# Reading a Nanobody Interface, One Mutation at a Time

The target is a phage/plasmid replication protein of the II/X family, from Gammaproteobacteria; the chain used here may be only one domain of it. Proteins of this family help start rolling-circle DNA replication. The binder is a nanobody, a single antibody domain that usually meets its target through three loops, CDR1 to CDR3. Every structure here is a computed model, and every verdict on binding is a prediction derived from one, not a laboratory measurement.

Target sequence: ELELYNDSKIKQLLRDAYSTMTPKGNISYAKADRLFRFYMTLCDRGYQELKAHSSKATLHRNMRDLMAIGFSKADLQNLSEGERMPLAQVLNFSVA

Starting nanobody: EVQLVESGGGLVQAGGSLRLSCVASGIAISKLSLAWYRQPPGNERDWVATIIKENLLYADSVKGRFTVSRDNAKNTLYLQMNSLEPEDTATYYCWDLGRNIWGQGTLVTVSS

Modelled complex:
Amino acid sequence: ELELYNDSKIKQLLRDAYSTMTPKGNISYAKADRLFRFYMTLCDRGYQELKAHSSKATLHRNMRDLMAIGFSKADLQNLSEGERMPLAQVLNFSVA
Amino acid sequence: EVQLVESGGGLVQAGGSLRLSCVASGIAISKLSLAWYRQPPGNERDWVATIIKENLLYADSVKGRFTVSRDNAKNTLYLQMNSLEPEDTATYYCWDLGRNIWGQGTLVTVSS
Repeated sequence: ELELYNDSKIKQLLRDAYSTMTPKGNISYAKADRLFRFYMTLCDRGYQELKAHSSKATLHRNMRDLMAIGFSKADLQNLSEGERMPLAQVLNFSVA
Repeated sequence: EVQLVESGGGLVQAGGSLRLSCVASGIAISKLSLAWYRQPPGNERDWVATIIKENLLYADSVKGRFTVSRDNAKNTLYLQMNSLEPEDTATYYCWDLGRNIWGQGTLVTVSS
């Protein structure tokens, strides 16, 4: 279904952006996966609800990290409970 | 030990061009996801552009005017800024997305 496809694509984009090399040479997705959980929580609860119940520092950092992969600050802040971002709006590159 | 150092900022007239550099050390730049952010005087940092693998992303406000590129031999990320406007005045920062490492910033001032 479209929602599952969009979530999976966003998870992969976050993993592409936020993977790091561990000292042993393995790839870590820890930051990406935490950001994906934040994104899902934001979509499930909406921005105003999450803002009211999150620390300012954590909210600011996670919003910054989502905006770095193409999320609009305004669009993230205008999310209501249960909304999902359209895929084309999130992914600021050509779909082939 | 990943370090990022920006340079190339300065004073430029509106309509002019400027190229910023971000030199990486401690890791090959081809292995990094990097972004340019800018902080106008008295304001929060705003996203400008991101490179993830071969994908380039730009804020709407800079599309068509700014171009990101890499030079792997020099371990350097570039931001080519054309058609500069006074609203582009800011300190520009290079940021490593995965490690949350920022450079020190380089000031760009665009005069009318």

Residues are numbered sequentially along each chain shown, not by an antibody scheme.

## The site

The nanobody faces a mostly helical surface of the target. Asp16, Ala17 and Tyr18 lie at the end of one helix, next to a short strand containing Thr20. Arg64, Ala68 and Ile69 belong to another helix, and Asn92 and Phe93 to a loop near the chain's end. The surface mixes greasy patches with charges: negative Asp16, positive Lys31 and Arg64. In the starting model, CDR2 covers Asp16, Ile69 and Phe93, while CDR3 lies over Tyr18 and Arg64.

Each variant below carries its mutations on the current lead, the best design so far.

## W95Y and L97E

Both positions are in CDR3. In the starting design, Trp95 rests against the target's Tyr18, Arg64 and Ala68. Leu97 covers Tyr18, and its backbone hydrogen-bonds to Lys31.

For binding to the target, W95Y with L97E is predicted to be harmful, so the starting design remains the current lead. The model gives no reliable placement for either new side chain. Charged Glu97 may be a poor replacement for greasy Leu97 beside Tyr18, but the pair cannot be separated.

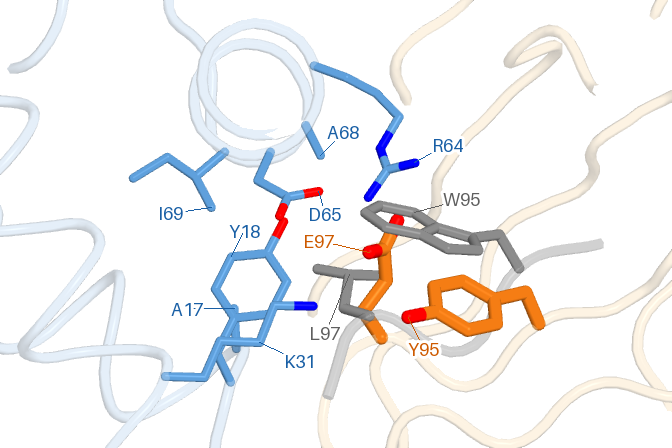
W95Y and L97E near the target's Tyr18, Lys31, Arg64 and Ala68, with old side chains in gray, new ones in orange and target residues in blue. Each close-up shows one of several predicted models, with close polar atoms joined by dashes; some don't hold up in repeat predictions, and the text doesn't count them.

## L57W

Leu57, in CDR2, nestles against the target's Ile69, Asn92 and Phe93.

What is modeled in this case is L57W, and it appears to impair binding to the target. The lead is unchanged. Where Trp57 would sit is uncertain; its much larger side chain may not fit the space Leu57 fills in this design.

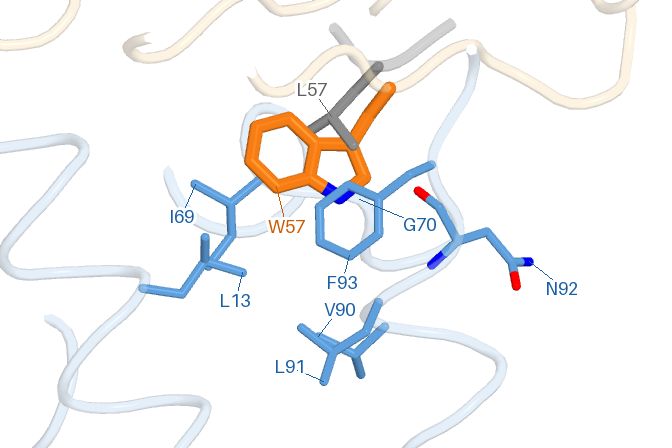
L57W beside the target's Ile69, Asn92 and Phe93.

## L97G and G98F

These neighbors are in CDR3. Leu97 covers the target's Tyr18 and makes its backbone bond to Lys31, while Gly98 only grazes Ala17, Tyr18, Thr20 and Lys31.

The L97G and G98F variant was built from the current lead, and toward the target it is predicted to be the weaker binder. It is set aside. Neither new residue has a trustworthy position. Gly97 has no side chain to cover Tyr18, a plausible loss, though the effect of Phe98 cannot be told apart from it.

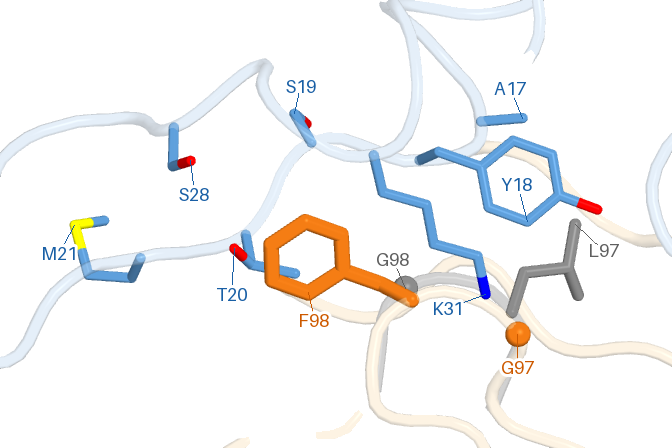
L97G and G98F laid onto the earlier design's pose, near the target's Tyr18, Thr20 and Lys31.

## S33I and L97W

Ser33, in CDR1, sits against the target's Ala17, and its side chain hydrogen-bonds to that residue's backbone. Leu97 again covers Tyr18 and reaches Lys31 through its backbone.

Owing to S33I and L97W together, the complex is predicted to weaken, and the lead stays as it was. The new contacts cannot be read with confidence. Ile33 cannot make a side-chain hydrogen bond as Ser33 does, which may contribute, but Trp97 changed at the same time.

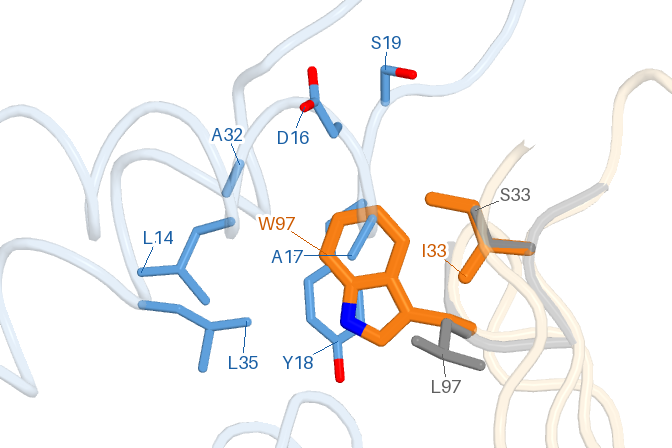
S33I and L97W laid onto the earlier design's pose, near the target's Ala17 and Tyr18.

## L57I

Back at position 57, Leu57 lies against the target's Ile69, Asn92 and Phe93.

For binding to the target, L57I is predicted to be inconsequential, and the lead does not change. Ile57 still meets Ile69 and Phe93, though not Asn92. The two side chains are similarly sized and equally greasy, which probably explains the near tie.

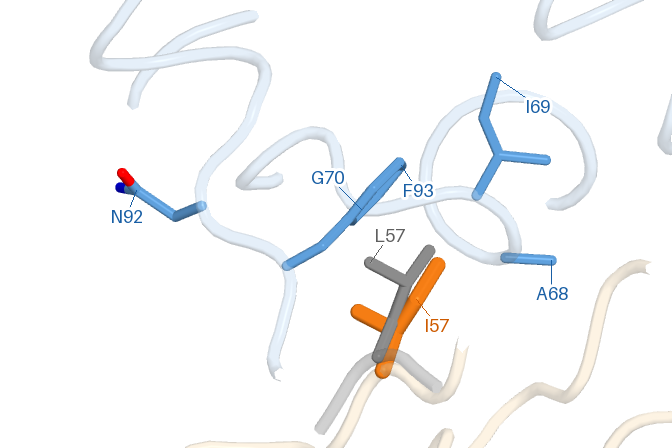
L57I facing the target's Ile69, Asn92 and Phe93.

## T50I

Thr50, in CDR2, uses its side chain to hydrogen-bond to the backbone of the target's Ala68.

What is modeled in this case is T50I, and it appears to impair binding to the target. Thr50 stays in the lead. The pose around Ile50 is unreliable, but isoleucine has no hydroxyl group, so losing the bond to Ala68 is a likely cost.

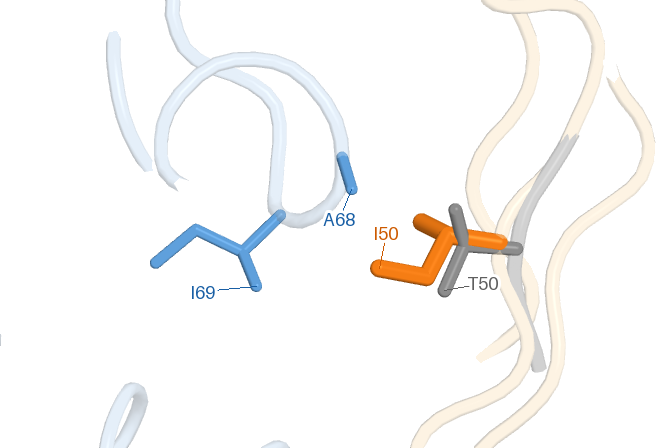
T50I laid onto the earlier design's pose, beside the target's Ala68 and Ile69.

## Y58R

Tyr58, toward the end of CDR2, makes only light contact with the target's Asn92.

The Y58R variant was built from the current lead, and toward the target it is predicted to be neither stronger nor weaker. The lead is kept. Arg58 grazes Asn92 much as Tyr58 did, so this position probably contributes little in this design.

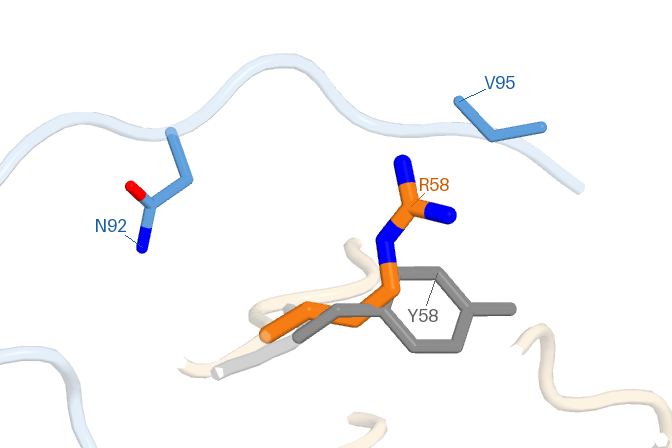
Y58R near the target's Asn92 and Val95.

## N100G

Asn100, in CDR3, lightly brushes the target's Lys31 and Arg64.

Owing to N100G, the complex is predicted to stay about as it was, and the lead is retained. Gly100 keeps no lasting contact with the target. The original touch was slight, so there was probably little to lose.

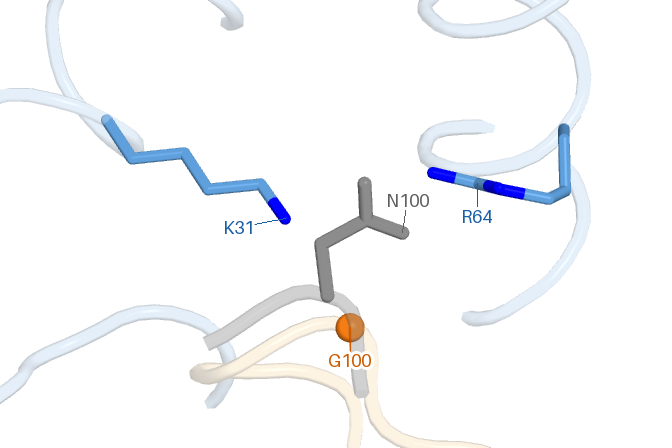
N100G near the target's Lys31 and Arg64.

## G98P

Gly98 skims the target's Ala17, Tyr18, Thr20 and Lys31 without settling firmly on any of them.

For binding to the target, G98P is predicted to be beneficial, and this variant becomes the current lead. Pro98 now sits against Tyr18, Ser19 and Thr20, and the binder's Arg99 gains contact with Thr20. Proline has a compact, greasy ring where glycine has no side chain, and this likely helps cover the surface.

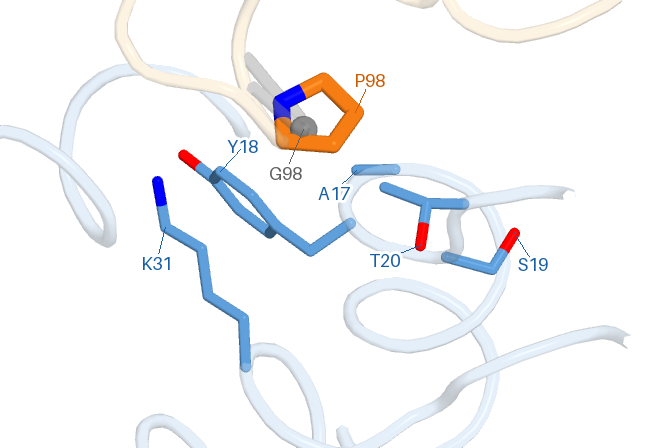
G98P against the target's Tyr18, Ser19 and Thr20.

## L57W, with Pro98 in place

In the new lead, Leu57 rests on the target's Ile69 and Phe93.

What is modeled in this case is L57W, and it appears to impair binding to the target. Leu57 is kept. Trp57 only skims Leu13, Ile69 and Val90. Elsewhere, Tyr37 gains a side-chain hydrogen bond to the backbone of Arg64, while Arg99 loses Thr20. The large aromatic ring seems poorly accommodated here.

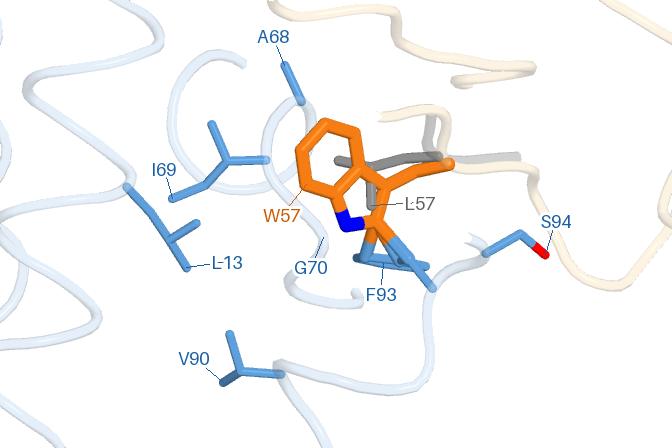
L57W in the Pro98 design, near the target's Leu13, Ile69, Val90 and Phe93.

## T50S

Thr50 still has its side-chain hydrogen bond to the backbone of the target's Ala68.

The T50S variant was built from the current lead, and toward the target it is predicted to be the stronger binder. It takes over as lead. Ser50 preserves the bond to Ala68. Tyr37 bonds to the backbone of Arg64, and Trp47 settles against Met67 and Ala68, though Arg99 again loses Thr20. Serine keeps the hydroxyl in a smaller side chain, which may let neighboring residues sit closer.

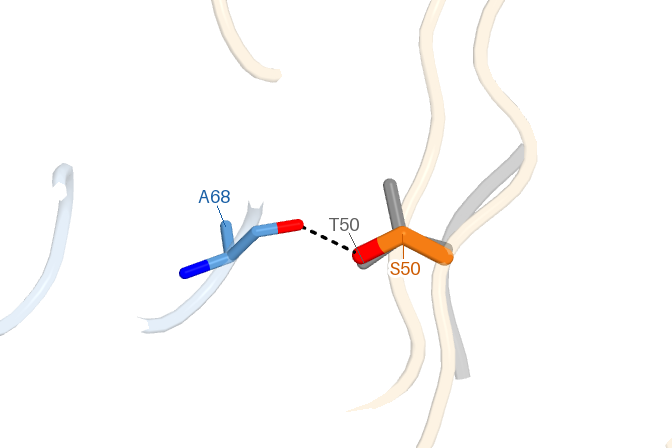
T50S beside the target's Ala68.

## N55M and L57W

Both are CDR2 positions. Asn55 lies against the target's Phe93, and Leu57 against Ile69 and Phe93.

Owing to N55M and L57W together, the complex is predicted to strengthen, and the pair joins the lead. Met55 covers Leu13 and Phe93. Trp57 rests on Leu13, Ile69, Gly70 and Phe93, with side-chain hydrogen bonds to the backbones of Ile69 and Val90. The backbones of Glu54 and Leu56 also bond to those of Ala96 and Ser94. Some contacts made by Trp47 and Trp102 disappear.

Greasy Met55 may help make room for Trp57, but the earlier L57W variants also lacked Ser50, so its share remains unproven.

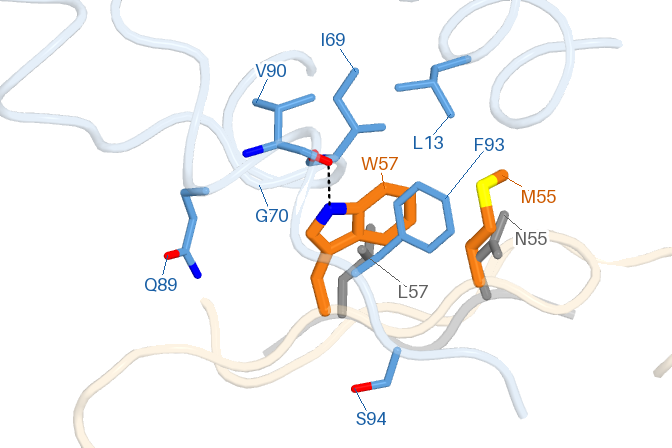
N55M and L57W among the target's Leu13, Ile69, Val90 and Phe93.

## L97F

In this lead, Leu97 covers the target's Tyr18 and Ala68, with its backbone bonded to Lys31.

For binding to the target, L97F is predicted to be harmful, and by a large margin. Leu97 stays. Phe97 keeps those contacts and adds Ala17, so its own contacts do not explain the drop. Nearby, however, Ser33 loses Ala17, Trp47 loses Ala68 and Pro98 loses Thr20; the bulkier ring may be disturbing its neighbors.

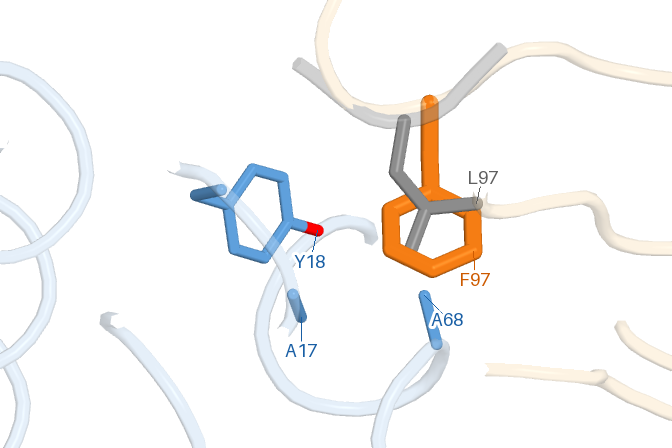
L97F against the target's Ala17, Tyr18 and Ala68.

## S33Y and I52F

Ser33 touches the target's Ala17, and its side chain bonds to the backbones of Asp16 and Ala17. Ile52, in CDR2, rests on the same two residues.

What is modeled in this case is S33Y with I52F, and it appears to impair binding to the target severely. The lead is untouched. No dependable arrangement emerges for the new side chains. Both are much larger than the originals, so crowding is plausible, but the blame cannot be divided.

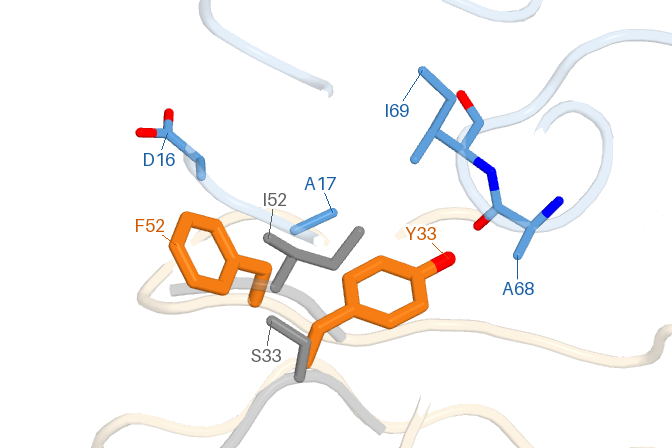
S33Y and I52F laid onto the earlier design's pose, near the target's Asp16 and Ala17.

## W95N

Trp95 lies against the target's Arg64 and Ala68.

The W95N variant was built from the current lead, and toward the target it is predicted to be the stronger binder. It becomes the new lead. Yet Asn95 makes no lasting contact with the target, so the contacts do not explain the gain.

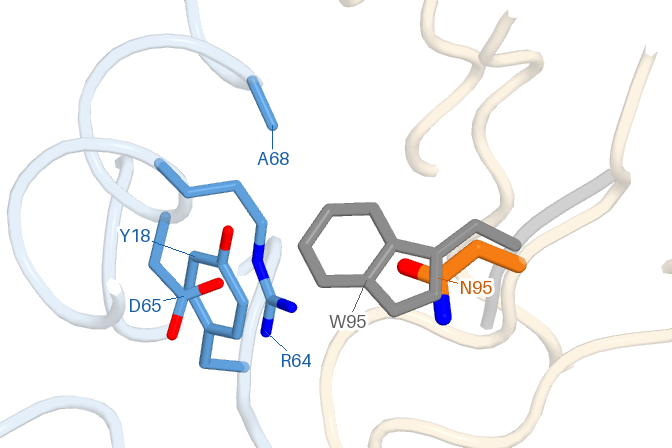
W95N near the target's Arg64 and Ala68.

## K53H

Lys53, in CDR2, sits against the target's Asp16 and forms a salt bridge with it.

Owing to K53H, the complex is predicted to weaken, and Lys53 is retained. His53 still touches Asp16, but the salt bridge is gone. Histidine is less reliably charged than lysine, a likely reason for the loss.

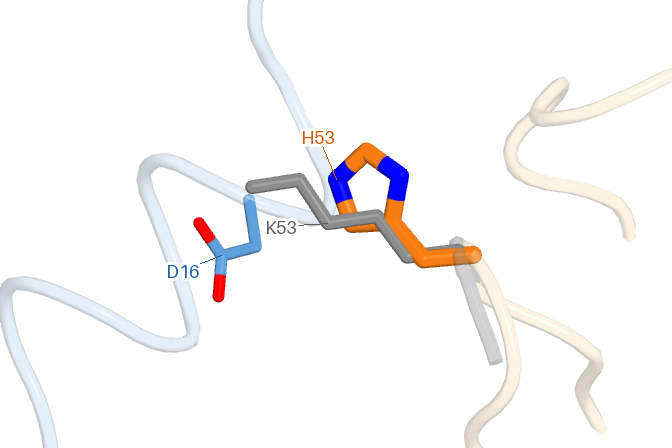
K53H facing the target's Asp16.

## L56Y

Leu56, in CDR2, rests on the target's Ser94 and Ala96, and its backbone bonds to that of Ser94.

For binding to the target, L56Y is predicted to be harmful, so Leu56 stays. Tyr56 keeps all of these contacts and adds Val95. The contacts offer no explanation for the decline.

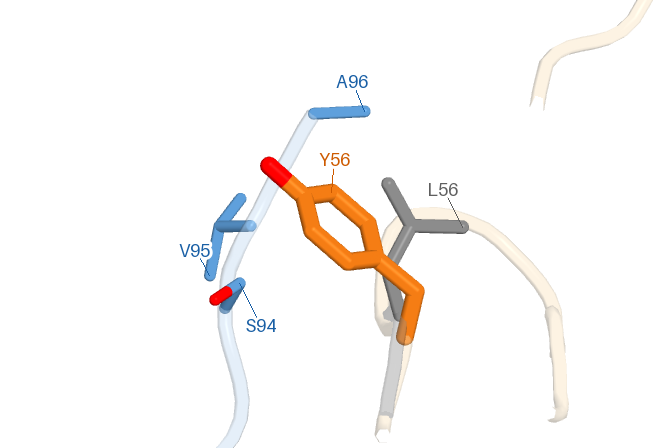
L56Y along the target's Ser94, Val95 and Ala96.

## The final design

The overall best is the lead that emerged with W95N. It carries T50S, N55M, L57W, W95N and G98P, and is predicted to bind far better than the starting design.

Final nanobody: EVQLVESGGGLVQAGGSLRLSCVASGIAISKLSLAWYRQPPGNERDWVASIIKEMLWYADSVKGRFTVSRDNAKNTLYLQMNSLEPEDTATYYCNDLPRNIWGQGTLVTVSS

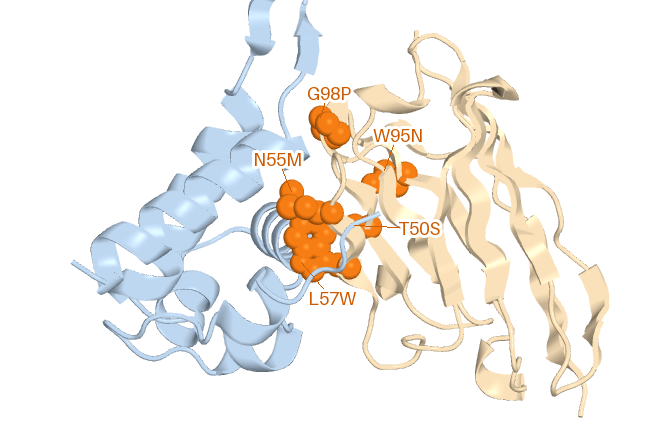
The whole final complex, with the target in pale blue, the binder in pale orange and the side chains that differ from the start as orange spheres.

## What this target wants from a binder

The predictions favor a CDR2 that does several jobs. Position 50 wants a small side chain with a hydroxyl for the backbone of Ala68: serine does better than threonine, and isoleucine does worse. Position 53 wants lysine, to pair with Asp16. Position 56 favors leucine over tyrosine, for reasons the contacts leave open.

Position 57 wants a greasy side chain, but its best size depends on the surroundings. Leucine and isoleucine are interchangeable in the starting design. Tryptophan pays off only alongside Met55, in a design that also has Ser50, where it reaches Ile69, Val90 and Phe93.

In CDR3, leucine is favored at position 97, over Tyr18. Phenylalanine there is strongly disfavored, while glutamate, glycine and tryptophan failed only in combination with other mutations. Proline suits position 98, against Tyr18 and Thr20. Position 95 need not touch the target at all, since asparagine improves on tryptophan in the later design.

Small Ser33 and medium-sized Ile52 look worth keeping near Asp16 and Ala17, although their replacements were tested only in pairs. Positions 58 and 100 tolerated change in the starting design, but were not retested later; in the final model, Asn100 hydrogen-bonds to Arg64. Above all, avoid giving up the hydroxyl at 50 or the positive charge at 53, and do not assume that a larger side chain, or more contact, means stronger predicted binding.